The binder covers a surface of a Roadblock/LAMTOR2 domain-containing protein from Euryarchaeota where an exposed strand edge runs beside a helix, with hydrophobic side chains between them and charged ones around the rim. The 67-residue minibinder pairs its first strand with that edge and lays its own helix alongside. All structures and outcomes here are computed predictions, plausible but never checked by measurement.

Target sequence: MREDILIKHLRNLTLENNKIKDAFIMGVDGLLIAVMEKKEDNQKIAARMAGVIDVARRIENRLPDALSVTVSNGKIIALPISDNFLVVVIADKDINSYSVIKLIDKNKDNILGMIEKREFNDLYSFNPTEVEGLDI

Starting binder: NKGEIILIFDFMDKDPSAENHGYRVKEVIITVTKDGIKVEADKISKKNAKDLLKLGLELNDIMENSQ

Co-folded model of the target and the binder:
Amino acid sequence: MREDILIKHLRNLTLENNKIKDAFIMGVDGLLIAVMEKKEDNQKIAARMAGVIDVARRIENRLPDALSVTVSNGKIIALPISDNFLVVVIADKDINSYSVIKLIDKNKDNILGMIEKREFNDLYSFNPTEVEGLDI
Amino acid sequence: NKGEIILIFDFMDKDPSAENHGYRVKEVIITVTKDGIKVEADKISKKNAKDLLKLGLELNDIMENSQ
Repeated sequence: MREDILIKHLRNLTLENNKIKDAFIMGVDGLLIAVMEKKEDNQKIAARMAGVIDVARRIENRLPDALSVTVSNGKIIALPISDNFLVVVIADKDINSYSVIKLIDKNKDNILGMIEKREFNDLYSFNPTEVEGLDI
Repeated sequence: NKGEIILIFDFMDKDPSAENHGYRVKEVIITVTKDGIKVEADKISKKNAKDLLKLGLELNDIMENSQ
């Protein structure tokens, strides 16, 4: 159920801007956290984006606040929403990157909250009833 | 130019005197072409440039082959 809520937020990004074709959440280490659809390509993209983040850290000794990669047929826009997680958007090449960054930033606290609830449930997966009383 | 791969990193710092809602933005822009790599902002090491070139080309290949 909580994965469905995260996926719903990702789908809402594509509804807010029809130039957004896909979105996913990844850890800075390249681990996929949530995807709209299970695609092999999203894992491949996430792994390379982790590499791009590593280079950015070598240049400035910190995470960038935003990054984009424009390729021949599209644009990859990523916004770190915490020290550990990014939202990644796959979009048409002509998308306004600032519009996407603002859209993600508007939703980041909700997305982070849902990631934290999911991690908490994974920790208590063998006894989930105690968690139900705290999810308000 | 066609075939360009462009990587942009935005680094924002709080600056109450800055016009951008109290933030100063520094951009690092790396352009990868069939003729080589160009860095518009700050000079980066050859290793960092080589790593970004490889990653950019791989991302382009993945994107071109994705459905």

Each round mutates the binder and compares the result with the reference, the best design so far.

Is Glu58Gln predicted to make binding tighter, looser or the same? About the same. Glu58, on the binder's helix, forms a salt bridge with target Arg48, and glutamine replaces it with a hydrogen bond. A neutral polar partner appears to serve as well as a charged one.

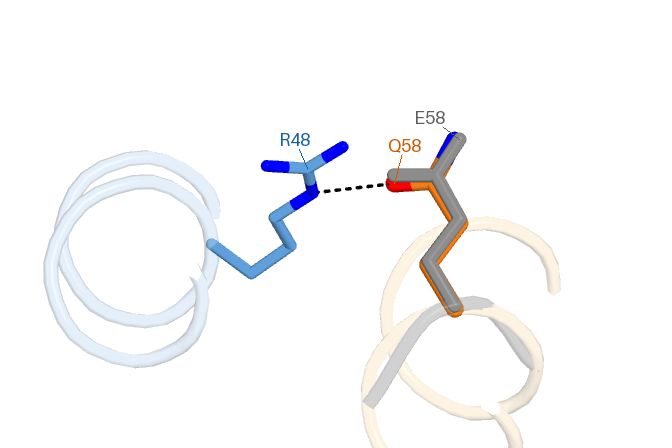
Glu58Gln beside target Arg48, with the old side chain in gray, the new one in orange and the target in blue. The close-ups each come from a single predicted structure, whose polar contacts are dashed; the description keeps to bonds found in a majority of the models.

Would one expect Ile6Val to bind less well than the reference? No, comparable binding is expected. Either residue on the first strand hydrogen bonds to target Thr70 backbone to backbone, a link that does not need isoleucine's extra carbon.

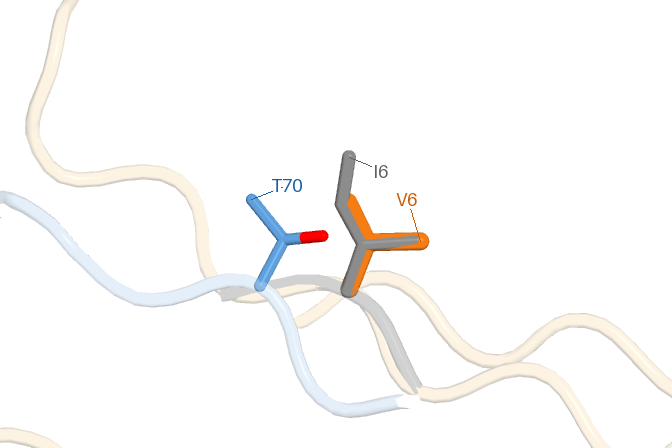
Ile6Val with target Thr70.

After Glu58Tyr, does predicted binding go down? No, it stays level. Tyrosine gives up the salt bridge and rests against target Arg48, which binder Ile62 no longer touches. Binder Asp42 also loses its like-charge approach to target Glu60, so gains and losses may cancel.

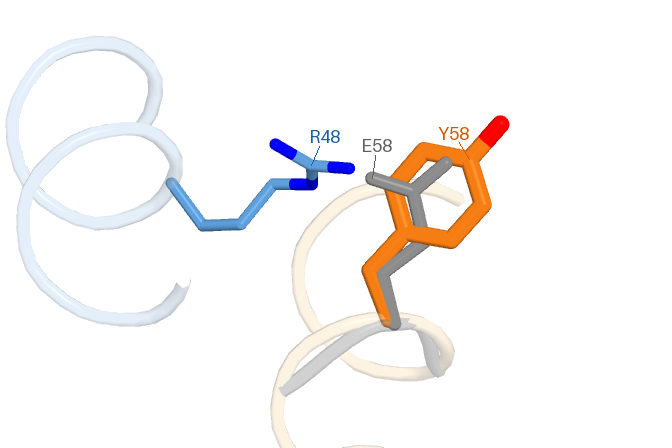
Glu58Tyr with target Arg48.

Is Ile62Phe modelled to bind better or worse than the reference? Neither. On the binder's helix, isoleucine touches target Asp41, Lys44, Ile45 and Arg48, whereas the ring meets only Lys44 and Arg48. The extra bulk seems to be accommodated without being useful.

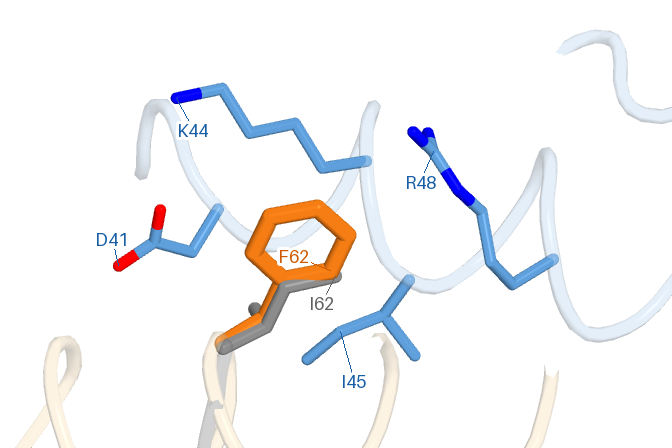
Ile62Phe with target Asp41, Lys44, Ile45 and Arg48.

Would Ile8Leu be preferred for engaging the target? No, neither version is predicted to bind better. This strand position keeps its backbone pairing with target Ser68, apparently regardless of where the side chain branches.

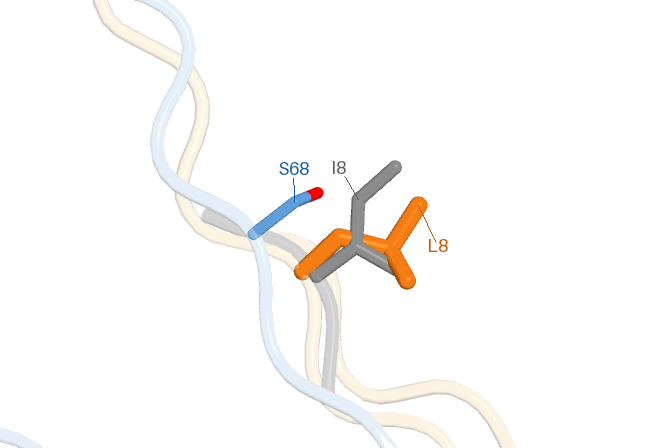
Ile8Leu with target Ser68.

What is the verdict on Leu7Ile: tighter, looser or the same? Computed binding is much the same. Leucine reaches from the first strand to target Val52 and Val69, while isoleucine retains only Val69. Binder Asp42 also ceases to sit near target Glu60, which might offset the lost packing.

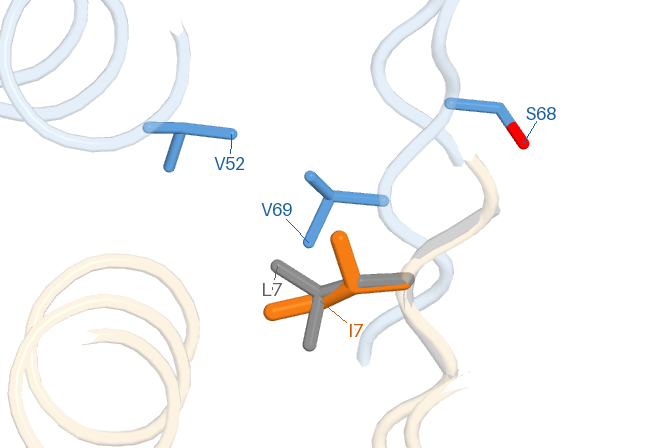
Leu7Ile with target Val52, Ser68 and Val69.

Would one anticipate weaker binding from Leu59Trp? Yes, far weaker binding is anticipated, and the starting design remains the reference. Leu59 projects from the binder's helix among target Ile45, Arg48, Met49, Val69 and Ile76. Tryptophan exchanges Ile45 for Val52, and elsewhere binder Phe9, Val28 and Asn48 gain packing with target Pro64, Ile59 and Arg58, respectively. The likely trouble is that a large, rigid ring fits poorly in a pocket suited to leucine and disturbs how the helix sits. Added contacts need not mean a better fit.

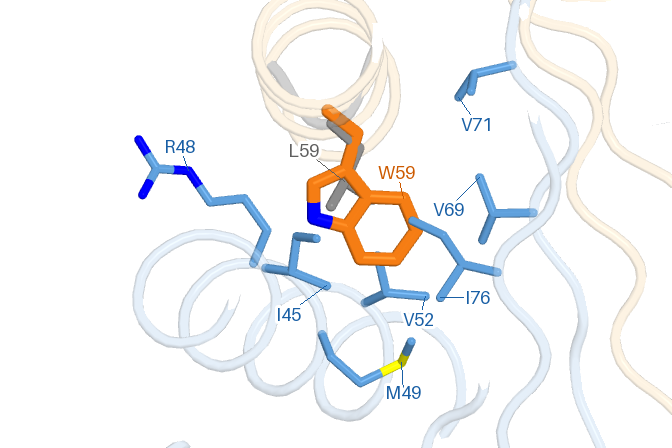
Leu59Trp among target Ile45, Arg48, Met49, Val52, Val69, Val71 and Ile76.

Does modelled binding fall with Lys26Phe? No, it rises, and this variant becomes the reference. Lys26, on the binder's second strand, lies against target Glu60 and forms a salt bridge with it. Phenylalanine keeps the packing without the charge pair. Exposed salt bridges often contribute little because water competes for both partners, and a nonpolar ring may better suit this spot next to target Ile59.

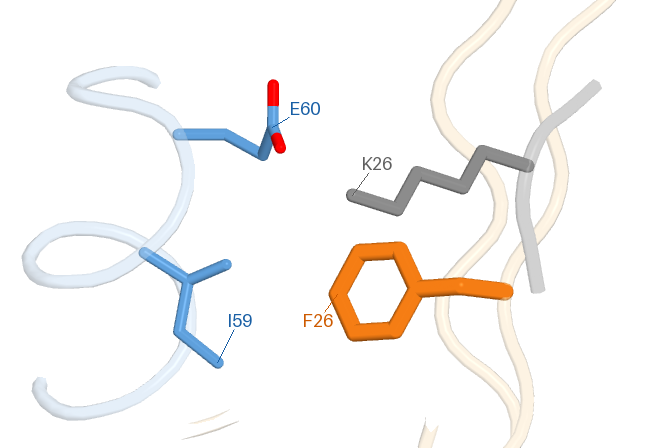
Lys26Phe with target Ile59 and Glu60, the old binder laid onto the new pose.

Should Gln67His bind better or worse than the reference? About the same, by prediction. The binder's last residue goes from grazing target Asn73 to grazing target Asp41, and binder Ser66 gains a hydrogen bond to Asp41. Such contacts at a chain end probably count for little.

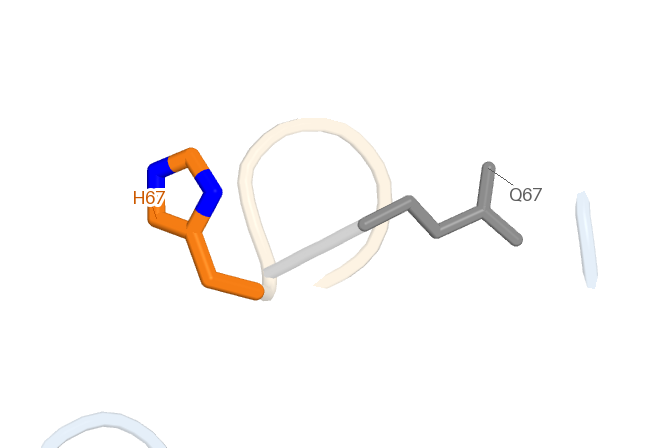
Lys26Phe-containing binder with the Gln67His mutation, the old binder laid onto the new pose.

Is Lys14Asp to be preferred over the reference? No, their predicted binding is alike. Neither residue at this first-strand position holds a lasting contact with the target in this pose, which may be why reversing the charge goes unnoticed.

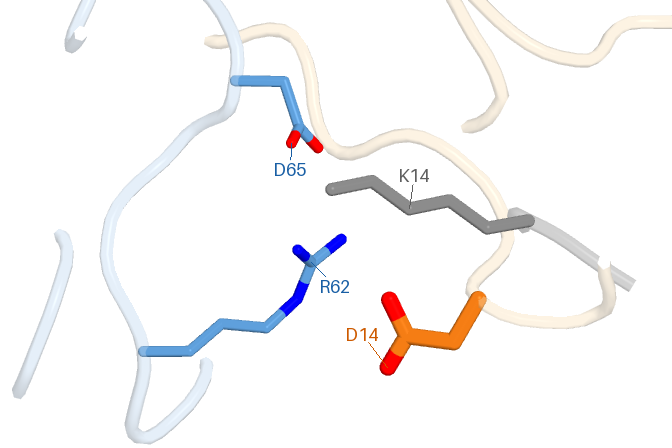
Lys14Asp with target Arg62 and Asp65.

Tighter, looser or unchanged: what is predicted for Glu4Lys? Tighter, so it joins Lys26Phe in the reference. This binder loop residue only brushes target Thr70 and Val71, before and after, so the contacts do not explain the gain. A longer-range effect of the reversed charge is one possibility.

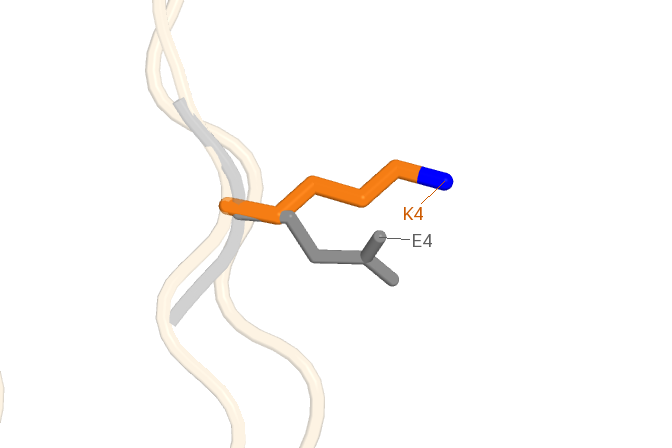
A close view of Glu4Lys.

Would one expect Glu27Arg to weaken binding? No, better binding is expected, and the mutation is carried forward. Neither residue at this second-strand position makes sustained contact with the target, but the pose shifts. Binder Ile8 takes over from Ile6 in backbone pairing with target Thr70 and also packs against it, while binder Leu7 leaves target Val52 and Val69 for Val71. The benefit may come from this realignment of the first strand, though how arginine brings it about is unclear.

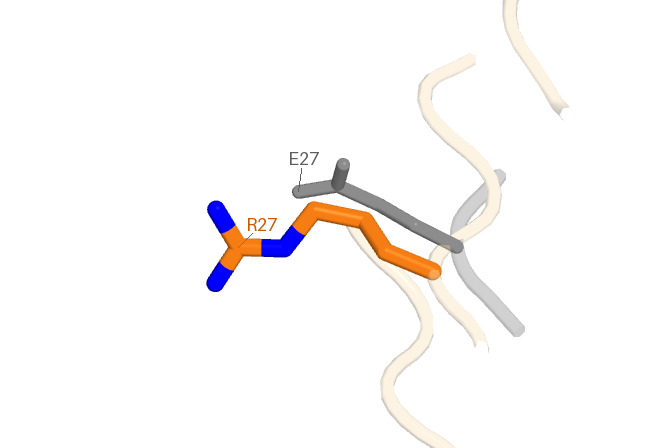
A close view of Glu27Arg.

With Asp13Val, does computed binding drop? No, it holds steady. On the first strand, Asp13 has a salt bridge with target Arg62 and a hydrogen bond to the backbone of target Asp65, but sits near the negative charges of both Asp65 and target Glu60. Valine instead leans on target Glu60 and Pro64. Binder Phe11 also gains packing with target Ile59 and Leu67, and binder Ile44 with Ile59. Giving up mixed electrostatics for nonpolar contact looks like an even trade.

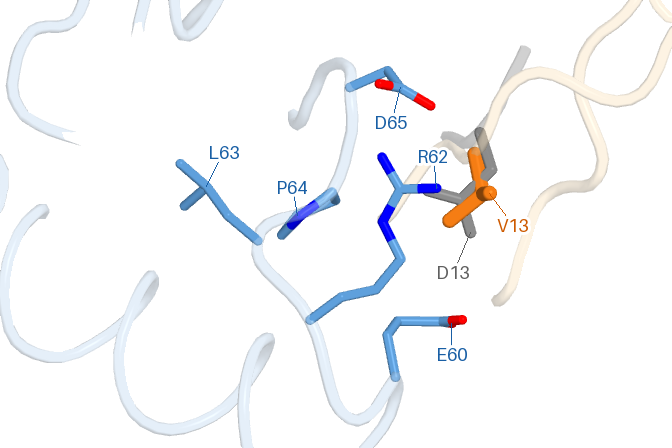
Asp13Val with target Glu60, Arg62, Leu63, Pro64 and Asp65.

Would Ser66Asn bind better or worse? Neither, according to the prediction. Both small polar residues sit at the end of the binder's helix against target Asp41, leaving the contact much as it is.

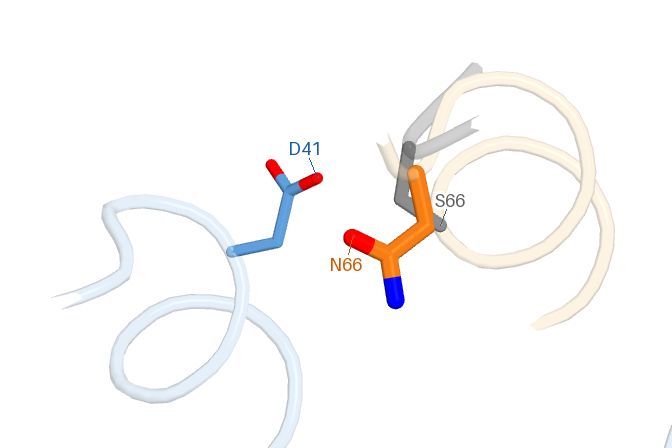
Ser66Asn with target Asp41.

Would Ile5Gln be the better choice for engaging the target? No, modelled binding is comparable. Isoleucine, early in the first strand, only skims target Ser72, and glutamine finds no stable partner. Binder Glu64 gains a hydrogen bond to Ser72, to no evident advantage.

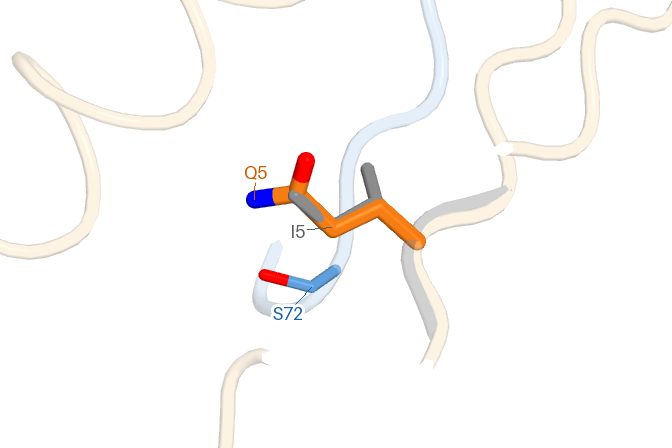
Ile5Gln with target Ser72.

And Ile5Asp: tighter, looser or the same? Predicted binding is about the same. Aspartate hydrogen bonds to target Ser72, while binder Ser66 loses touch with target Asp41. With nonpolar, neutral polar and acidic residues all faring alike, this position appears permissive.

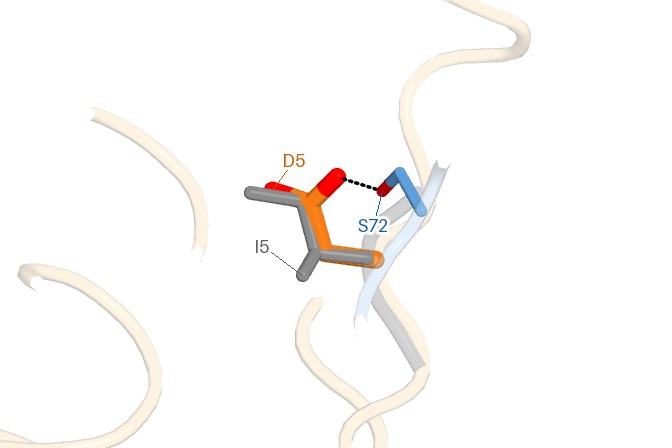
Ile5Asp with target Ser72.

Would one anticipate poorer binding from Phe9Tyr? No, similar binding is anticipated. Either ring extends from the first strand onto target Val52 and Val69. The hydroxyl seems tolerated, although binder Leu59 loses contact with target Val69, and binder Ser66 with target Asp41.

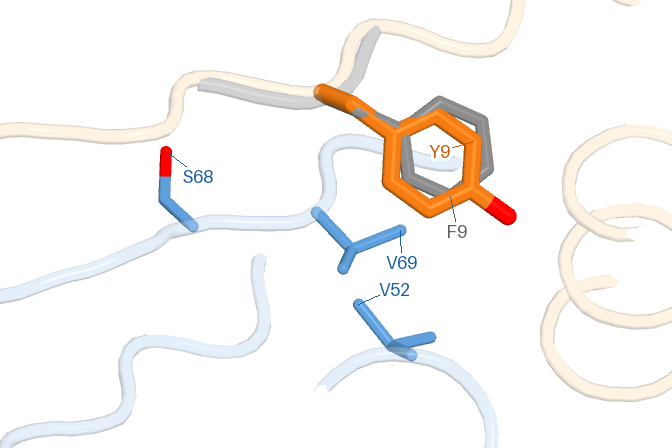
Phe9Tyr with target Val52, Ser68 and Val69.

The best design overall is Glu4Lys + Lys26Phe + Glu27Arg, predicted to bind far better than the start, with a confidently modelled interface.

Final binder: NKGKIILIFDFMDKDPSAENHGYRVFRVIITVTKDGIKVEADKISKKNAKDLLKLGLELNDIMENSQ

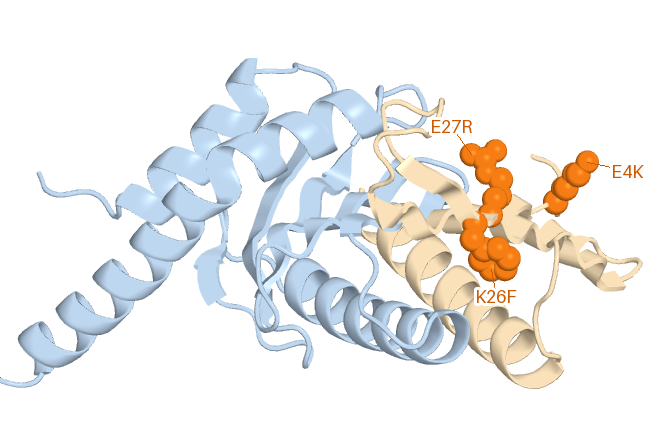
The whole final complex, with the target in pale blue, the binder in pale orange and the side chains of Glu4Lys + Lys26Phe + Glu27Arg as orange spheres.

The predictions favor a binder that pairs with the target's strand edge and covers the hydrophobic surface beside it. In the final pose, binder Ile8, Asp10 and Met12 make backbone hydrogen bonds along the target from Thr70 to Asp65, a register two residues away from the starting one. The binder's aromatic Phe9 and Phe11 cover target Val52, and its Met12 and Tyr23 reach target Tyr98 and Ile101. On the second strand, a nonpolar ring is favored over lysine at position 26, where it ends up against target Ile59.

On the binder's helix, the nonpolar Leu52, Leu55, Leu59, Ile62 and Met63 carry the packing, while Asp51 and Glu58 meet target Arg58 and Arg48, and Asn60 hydrogen bonds to target Ser72. The charge at binder position 58 appears optional, and positions 5, 66 and 67 tolerate the changes tried. Basic residues are favored over glutamate at binder positions 4 and 27, despite little or no direct contact. What the predictions warn against is tryptophan's bulk at position 59, where a leucine-sized side chain fares far better.